# Side-chain changes in a minibinder against the bacterial DNA-binding protein HU

The starting design was a helical minibinder of 77 residues, modelled against the strands and connecting loop of the bacterial DNA-binding protein HU.

Target sequence: MTKADFVELVQKNGEFESKAAAERAVKAFITSVTEALVKKETVSLVGFGTFSTVDVAEKSGKVPGTDKTYTKPAHTAPKFKMGKTLKDAVAGN

Starting design: SRARRARLMREFRQAMRPFIEDLLASHDRDTARMIFERFRDDYLAVFLEEAGPDYADLVELMRPDLADLFDEVMDEQ

Backbone model:
Amino acid sequence: MTKADFVELVQKNGEFESKAAAERAVKAFITSVTEALVKKETVSLVGFGTFSTVDVAEKSGKVPGTDKTYTKPAHTAPKFKMGKTLKDAVAGN
Amino acid sequence: SRARRARLMREFRQAMRPFIEDLLASHDRDTARMIFERFRDDYLAVFLEEAGPDYADLVELMRPDLADLFDEVMDEQ
């Protein structure tokens, strides 16, 4: 499925008058989730899942077969936890 | 060589195991897997950059093998 195919699904399901309006809605959703997570806020969408952040500690280790040590600094990572309704729908329940 | 490649696969498992254990102690299973997969891919990218393109096929074998290691450690917890 292409991005264009997905936007057409969004137009159908949201009853948007145009493909352009549906595309703006997709972009607005993406931007809104991004802004919320930058603030470390949680976005819970019942029937779908939860967007949140997690703090990840620094990790270092020697890379086997090389002279390099790799260090990933402490950082915040986004995560998405799928809700039960979504999982059940994909499984055919 | 085949021996060196087998040794590298074992060494990567040994290097990743304590990291997997720390993640599972600090996070739920799905979050630990997400973090591990990102770290695994970065680690393998550094290795490939240093080892050169002749090891690209080994990296593609190690990627799923280290995913198997995650499942093994998770089942031990």

Two binder helices formed most of the interface. On helix 1, Glu11, Phe12 and Ala15 gathered around target Pro64, while Phe19 and Asp22 met target Lys59. Helix 2 ran from target Val54 and Lys79 toward the loop, setting Phe39, Asp42 and Tyr43 against target Tyr70.

All structures described here, and all gains, losses and neutral effects, were estimated by computation rather than measured. Each candidate carried changes to the binder and was compared with its parent, the best design up to that point.

## D42Y and Y43F

On helix 2, Asp42 hydrogen-bonded to target Tyr70 and formed a salt bridge with Lys72. Binder Tyr43 lay against target Gly61 through Pro64 and Tyr70, hydrogen-bonding to the backbone of Gly61 and Lys62. The D42Y and Y43F changes were predicted to hurt binding severely, and the parent was kept.

The candidate could not be placed reliably on HU. Losing both the carboxylate and the hydroxyl probably removed polar anchors, although their effects could not be separated.

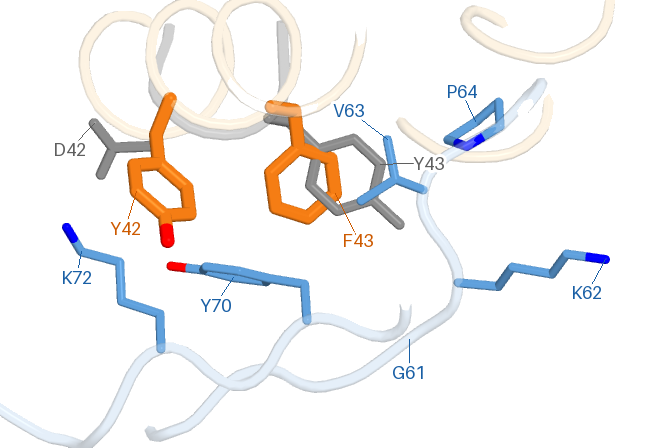
Y43F and D42Y beside target Gly61 through Pro64, Tyr70 and Lys72, with old side chains gray, new ones orange and target residues blue. Dashes in these pictures mark polar contacts in a single prediction; the text follows the consensus of the predictions, so the two can differ.

## F12A and S26E

On helix 1, Phe12 rested on target Pro64, while Ser26 had no lasting contact. With F12A and S26E, the candidate was predicted to bind more tightly than the parent, and both changes were carried forward.

Glu26 formed a salt bridge with target Lys59. Ala12 only grazed target Pro64, but binder Leu8 now packed there, and Glu11 hydrogen-bonded to the backbone of target Gly65. These gains apparently outweighed losses along helix 2, including the hydrogen bond from Asp42 to target Tyr70.

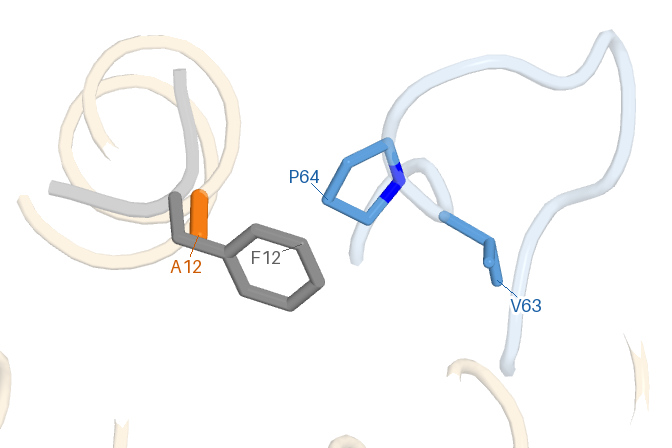
F12A beside target Val63 and Pro64.

## L8K and F47M

Leu8 on helix 1 touched target Pro64, and Phe47 on helix 2 covered target Val63 and Pro64. Placed in the parent, L8K and F47M appeared strongly unfavorable to predicted binding and were dropped.

No dependable binding arrangement emerged. A charged lysine and a flexible methionine may have made a poorer cover for this nonpolar part of the loop.

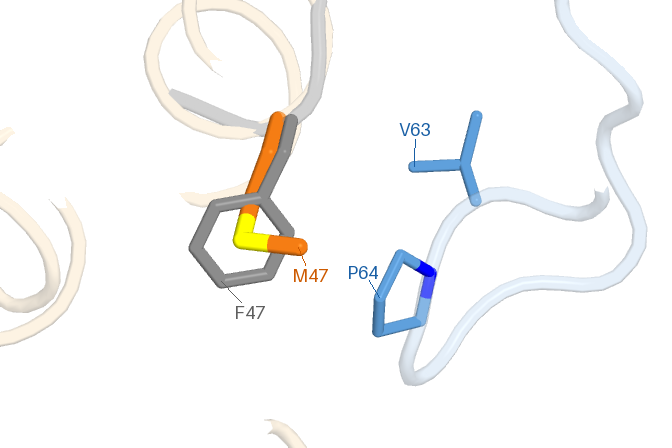
F47M near target Val63 and Pro64, with the candidate overlaid on the parent's pose.

## D22V and F47L

Asp22 on helix 1 paired with target Lys59, while binder Phe47 lay against target Val63 and Pro64. When D22V and F47L were introduced, the computed verdict was severe impairment, so the parent stayed.

The binder's position became uncertain. Valine could not form a salt bridge, and leucine offered less surface than an aromatic ring; either loss could have been responsible.

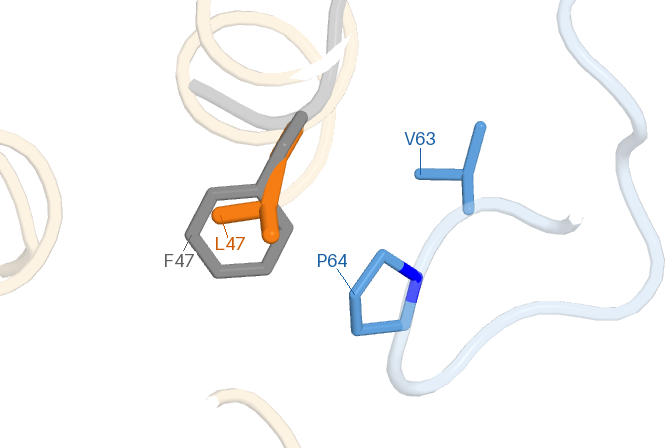
F47L near target Val63 and Pro64, superimposed on the parent's pose.

## E26Q and E50K

Glu26 on helix 1 and Glu50 on helix 2 formed salt bridges with target Lys59 and Lys68, respectively. The E26Q and E50K changes greatly hurt predicted binding and were discarded.

The modelled complex was too uncertain to assign contacts. Neutralizing one acid and reversing the other's charge probably made the binder less complementary to this lysine-rich surface.

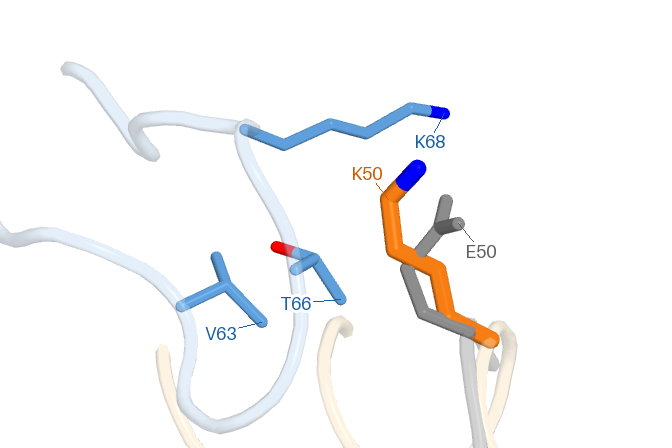
E50K near target Val63, Thr66 and Lys68, laid onto the parent's pose.

## R38D and D54A

Arg38 on helix 2 hydrogen-bonded to the backbone of target Pro78, whereas Asp54, in a binder loop, had no regular partner on HU. Against the parent, the R38D and D54A candidate was expected to bind more tightly, and it became the new parent.

Asp38 formed a salt bridge with target Lys72, and binder Ala54 stayed out of contact. Exchanging a positive charge for a negative one near a lysine was a plausible explanation, though a contribution from D54A could not be excluded.

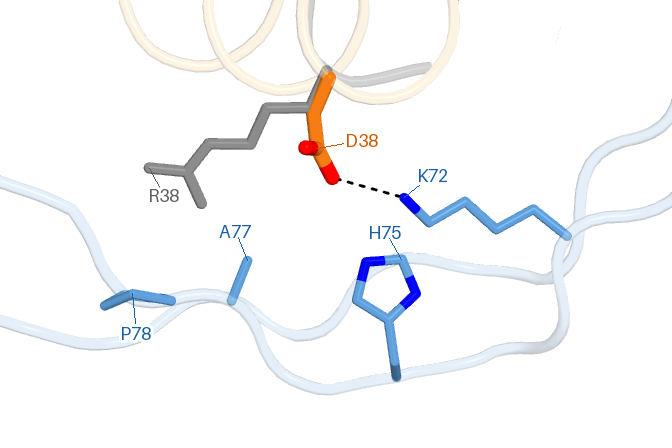
R38D with target Lys72, His75, Ala77 and Pro78.

## F39N and Y43W

On helix 2, Phe39 packed against target Lys59, Ser60, Tyr70 and Lys72. Binder Tyr43 touched target Gly61, Lys62, Pro64 and Tyr70, hydrogen-bonding to the Lys62 backbone. In the model, F39N and Y43W seemed highly unfavorable to binding, and neither was retained.

Asn39 merely brushed the two lysines. Trp43 still reached target Pro64 and Tyr70 but lost Gly61 and Lys62, suggesting that a larger ring could not reproduce tyrosine's fit in this pair.

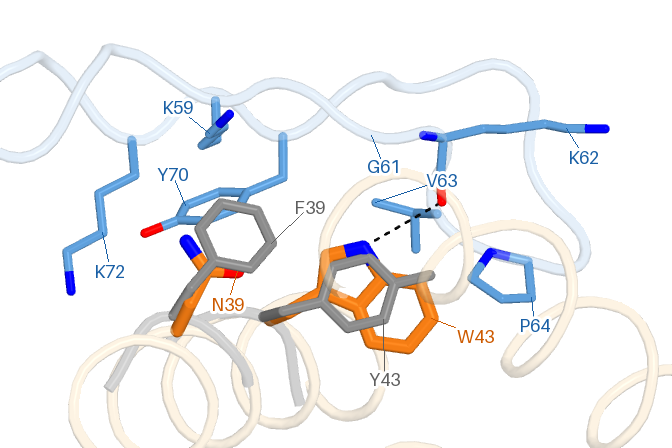
Y43W and F39N with target Lys59, Gly61 through Pro64, Tyr70 and Lys72.

## F19R and D42I

Phe19 on helix 1 leaned on target Lys59, and Asp42 on helix 2 touched target Tyr70 and paired with Lys72. With F19R and D42I introduced, the prediction was a large impairment, and the parent was unchanged.

No convincing placement was found. Arginine may have repelled target Lys59, while isoleucine offered no charge to attract Lys72.

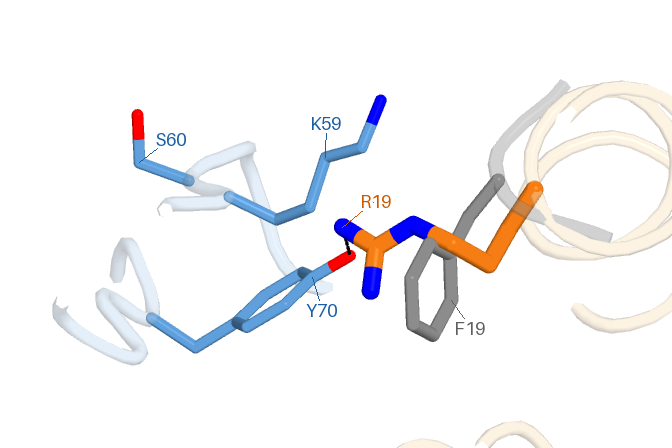
F19R beside target Lys59, Ser60 and Tyr70.

## F39I and Y43E

Binder Phe39 and Tyr43 together covered target Tyr70 and the stretch from Lys59 to Lys62. The F39I and Y43E changes were computed to harm binding badly and were set aside.

The candidate lacked a well-defined position on HU. Both aromatic rings were gone, and a branched aliphatic chain and an acid presumably could not replace their broad packing surfaces.

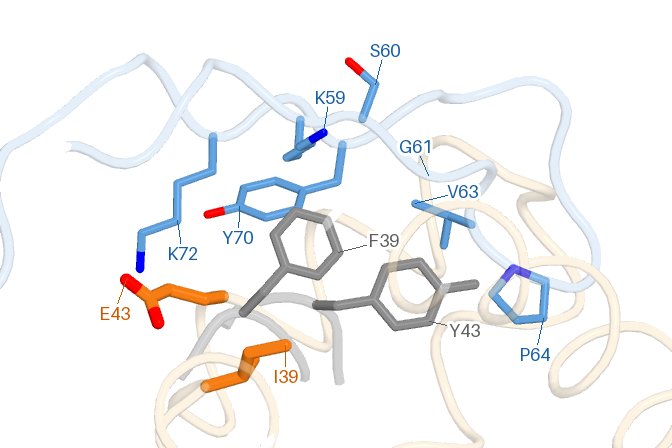
Y43E and F39I overlaid on the parent's pose, near target residues including Lys59, Pro64, Tyr70 and Lys72.

## E11D and F47D

Glu11 on helix 1 touched target Pro64 and hydrogen-bonded to the Gly65 backbone, while binder Phe47 covered target Val63 and Pro64. The E11D and F47D candidate was predicted to bind far more weakly than the parent, which was kept.

Neither aspartate held a contact, and binder Tyr43 lost its packing against target Gly61. Asp11 was probably too short to reach the backbone, and Asp47 poorly suited to a nonpolar patch.

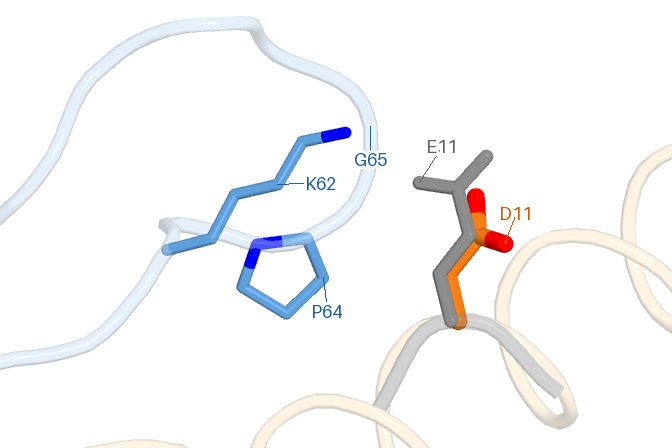
E11D beside target Lys62, Pro64 and Gly65.

## M34Q and M62R

Met34 on helix 2 lay along target Lys79, and binder Met62 on helix 3 just reached target Pro64. In the parent, M34Q and M62R appeared very unfavorable to modelled binding and were not adopted.

Gln34 still packed against target Lys79, while Arg62 made no persistent contact. Binder Tyr43 lost packing against target Gly61 and Lys62, but binder Phe19 and Thr31 gained contacts. These mixed shifts did not clearly explain so large a decline.

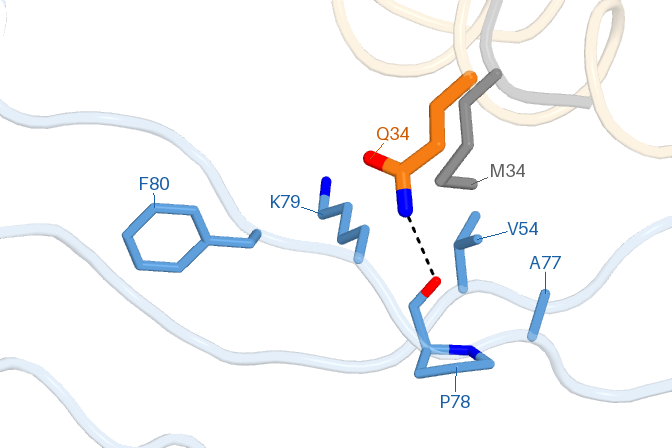
M34Q with target Val54 and Ala77 through Phe80.

## E11H and D42E

Binder Glu11 engaged target Pro64 and Gly65, and binder Asp42 met target Tyr70 and Lys72. When E11H and D42E were introduced, the verdict was essentially no change in predicted binding, so the parent remained.

His11 lost the backbone hydrogen bond and only skimmed target Pro64. Glu42 preserved the salt bridge with target Lys72 and added a hydrogen bond to Tyr70. A loss and a gain may have cancelled, or both may have been small.

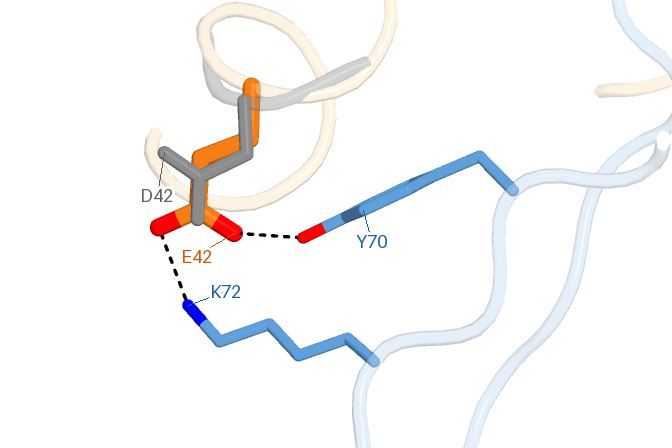
D42E beside target Tyr70 and Lys72.

## F19V and H27R

Phe19 on helix 1 contacted target Lys59, while His27, in the following loop, scarcely reached target Val54 and Asp55. The F19V and H27R changes helped predicted binding and were carried forward.

Arg27 packed against target Val54 and hydrogen-bonded to the Asp55 backbone. Val19 still touched target Lys59, now joined by binder Leu23, and Ala15 settled against target Gly61 and Lys62. Arginine's reach and a closer fit around the smaller valine could both have contributed.

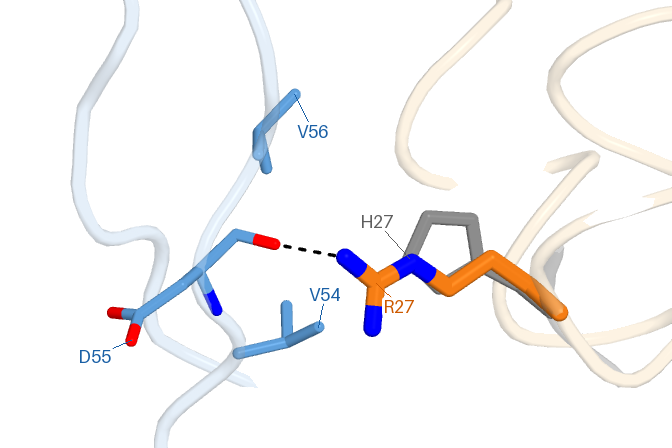
H27R beside target Val54, Asp55 and Val56.

## E11P and D22R

On helix 1, Glu11 held target Pro64 and Gly65, while Asp22 now touched target Lys59 only lightly. Compared with the parent, the E11P and D22R candidate was expected to bind much more weakly and was rejected.

Pro11 only grazed target Pro64, and Arg22 found no stable partner. Binder Val19 and Glu26 lost target Lys59, and Arg27 lost target Val54. Proline may have distorted the helix, while arginine brought positive charge near a lysine.

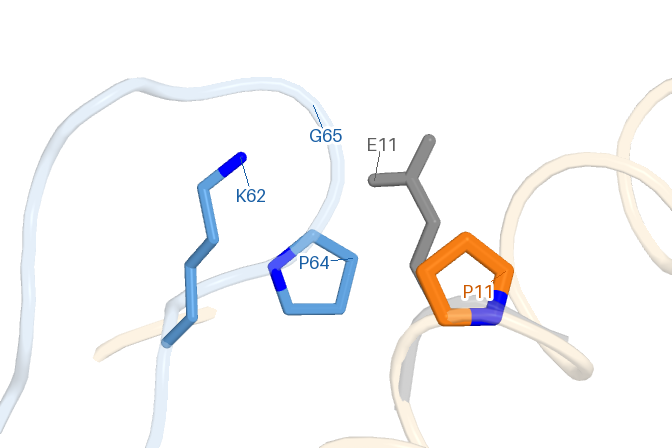
E11P beside target Lys62, Pro64 and Gly65.

## F39S and Y43L

Binder Phe39 still contacted target Lys59, Ser60, Tyr70 and Lys72, and binder Tyr43 spanned target Gly61 through Pro64 and Tyr70. F39S and Y43L seemed deeply unfavorable to computed binding, and the parent was retained.

Ser39 made only glancing contacts. Leu43 kept target Pro64 and Tyr70 but had no hydroxyl for the Lys62 backbone. Contacts gained elsewhere on helix 2 apparently could not offset the missing rings and reduced packing by helix 1.

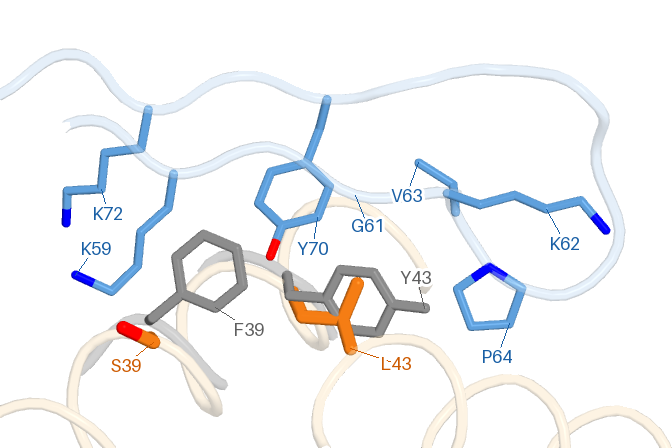
Y43L and F39S with target Lys59, Gly61 through Pro64, Tyr70 and Lys72.

## L8S and T31W

Leu8 on helix 1 rested on target Pro64, and Thr31 on helix 2 touched target Val54 and hydrogen-bonded to Lys79. Introducing L8S and T31W brought a predicted verdict of major impairment, and neither was kept.

Ser8 hardly reached target Pro64. Trp31 spread over target Lys79, Phe80 and Lys81 but gave up Val54 and the hydrogen bond. Its added surface probably failed to compensate for losses at both ends of the interface.

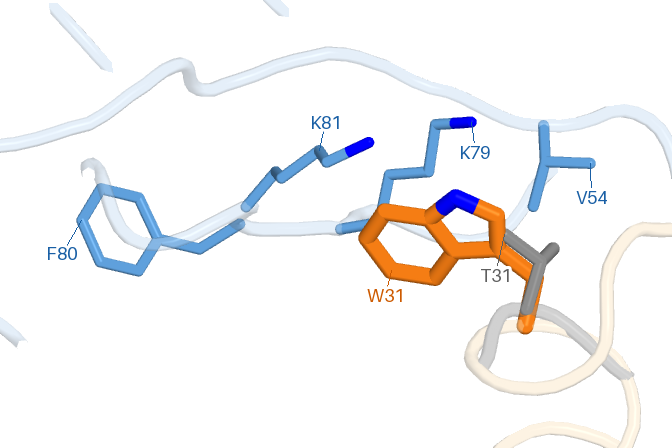
T31W with target Val54, Lys79, Phe80 and Lys81.

## The design with F12A, F19V, S26E, H27R, R38D and D54A

The best design overall combined these six changes. It had a confidently modelled interface and was predicted to bind far better than the starting design.

Final design: SRARRARLMREARQAMRPVIEDLLAERDRDTARMIFEDFRDDYLAVFLEEAGPAYADLVELMRPDLADLFDEVMDEQ

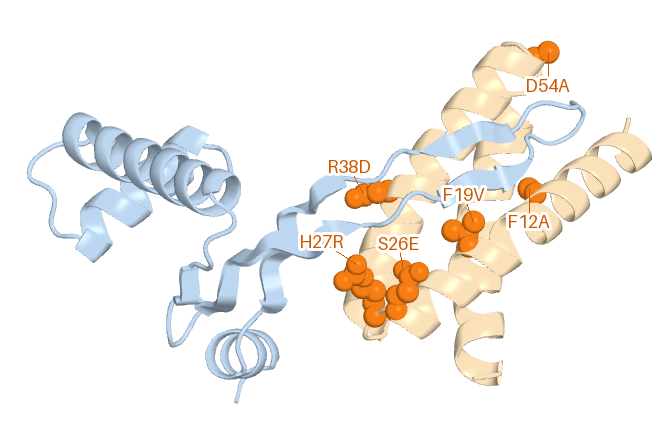
The final complex, with the target pale blue, the binder pale orange and side chains that differ from the start as orange spheres.

## What the predictions favored against HU

Because changes came in pairs, preferences at single positions remained inferences. The predictions favored an aromatic center on binder helix 2: Phe39 against target Lys59, Tyr70 and Lys72, and binder Tyr43 combining packing with a hydrogen bond to the target Lys62 backbone. At the target loop, they favored nonpolar binder Leu8 and Phe47 around Pro64. Every candidate that replaced one of these four binder residues fared far worse.

Around this center, acids at binder positions 26, 42 and 50 suited target Lys59, Lys72 and Lys68, respectively, with aspartate or glutamate apparently acceptable at 42. Binder Asp38 also accompanied a gain, although its salt bridge did not persist in the final design. Smaller side chains at binder positions 12 and 19 accompanied improvements, as did Arg27, which joined Thr31 against target Val54.

The predictions argued against stripping the central rings, putting polar side chains at binder positions 8 and 47, placing proline within helix 1, or facing the target's lysines with positive charge.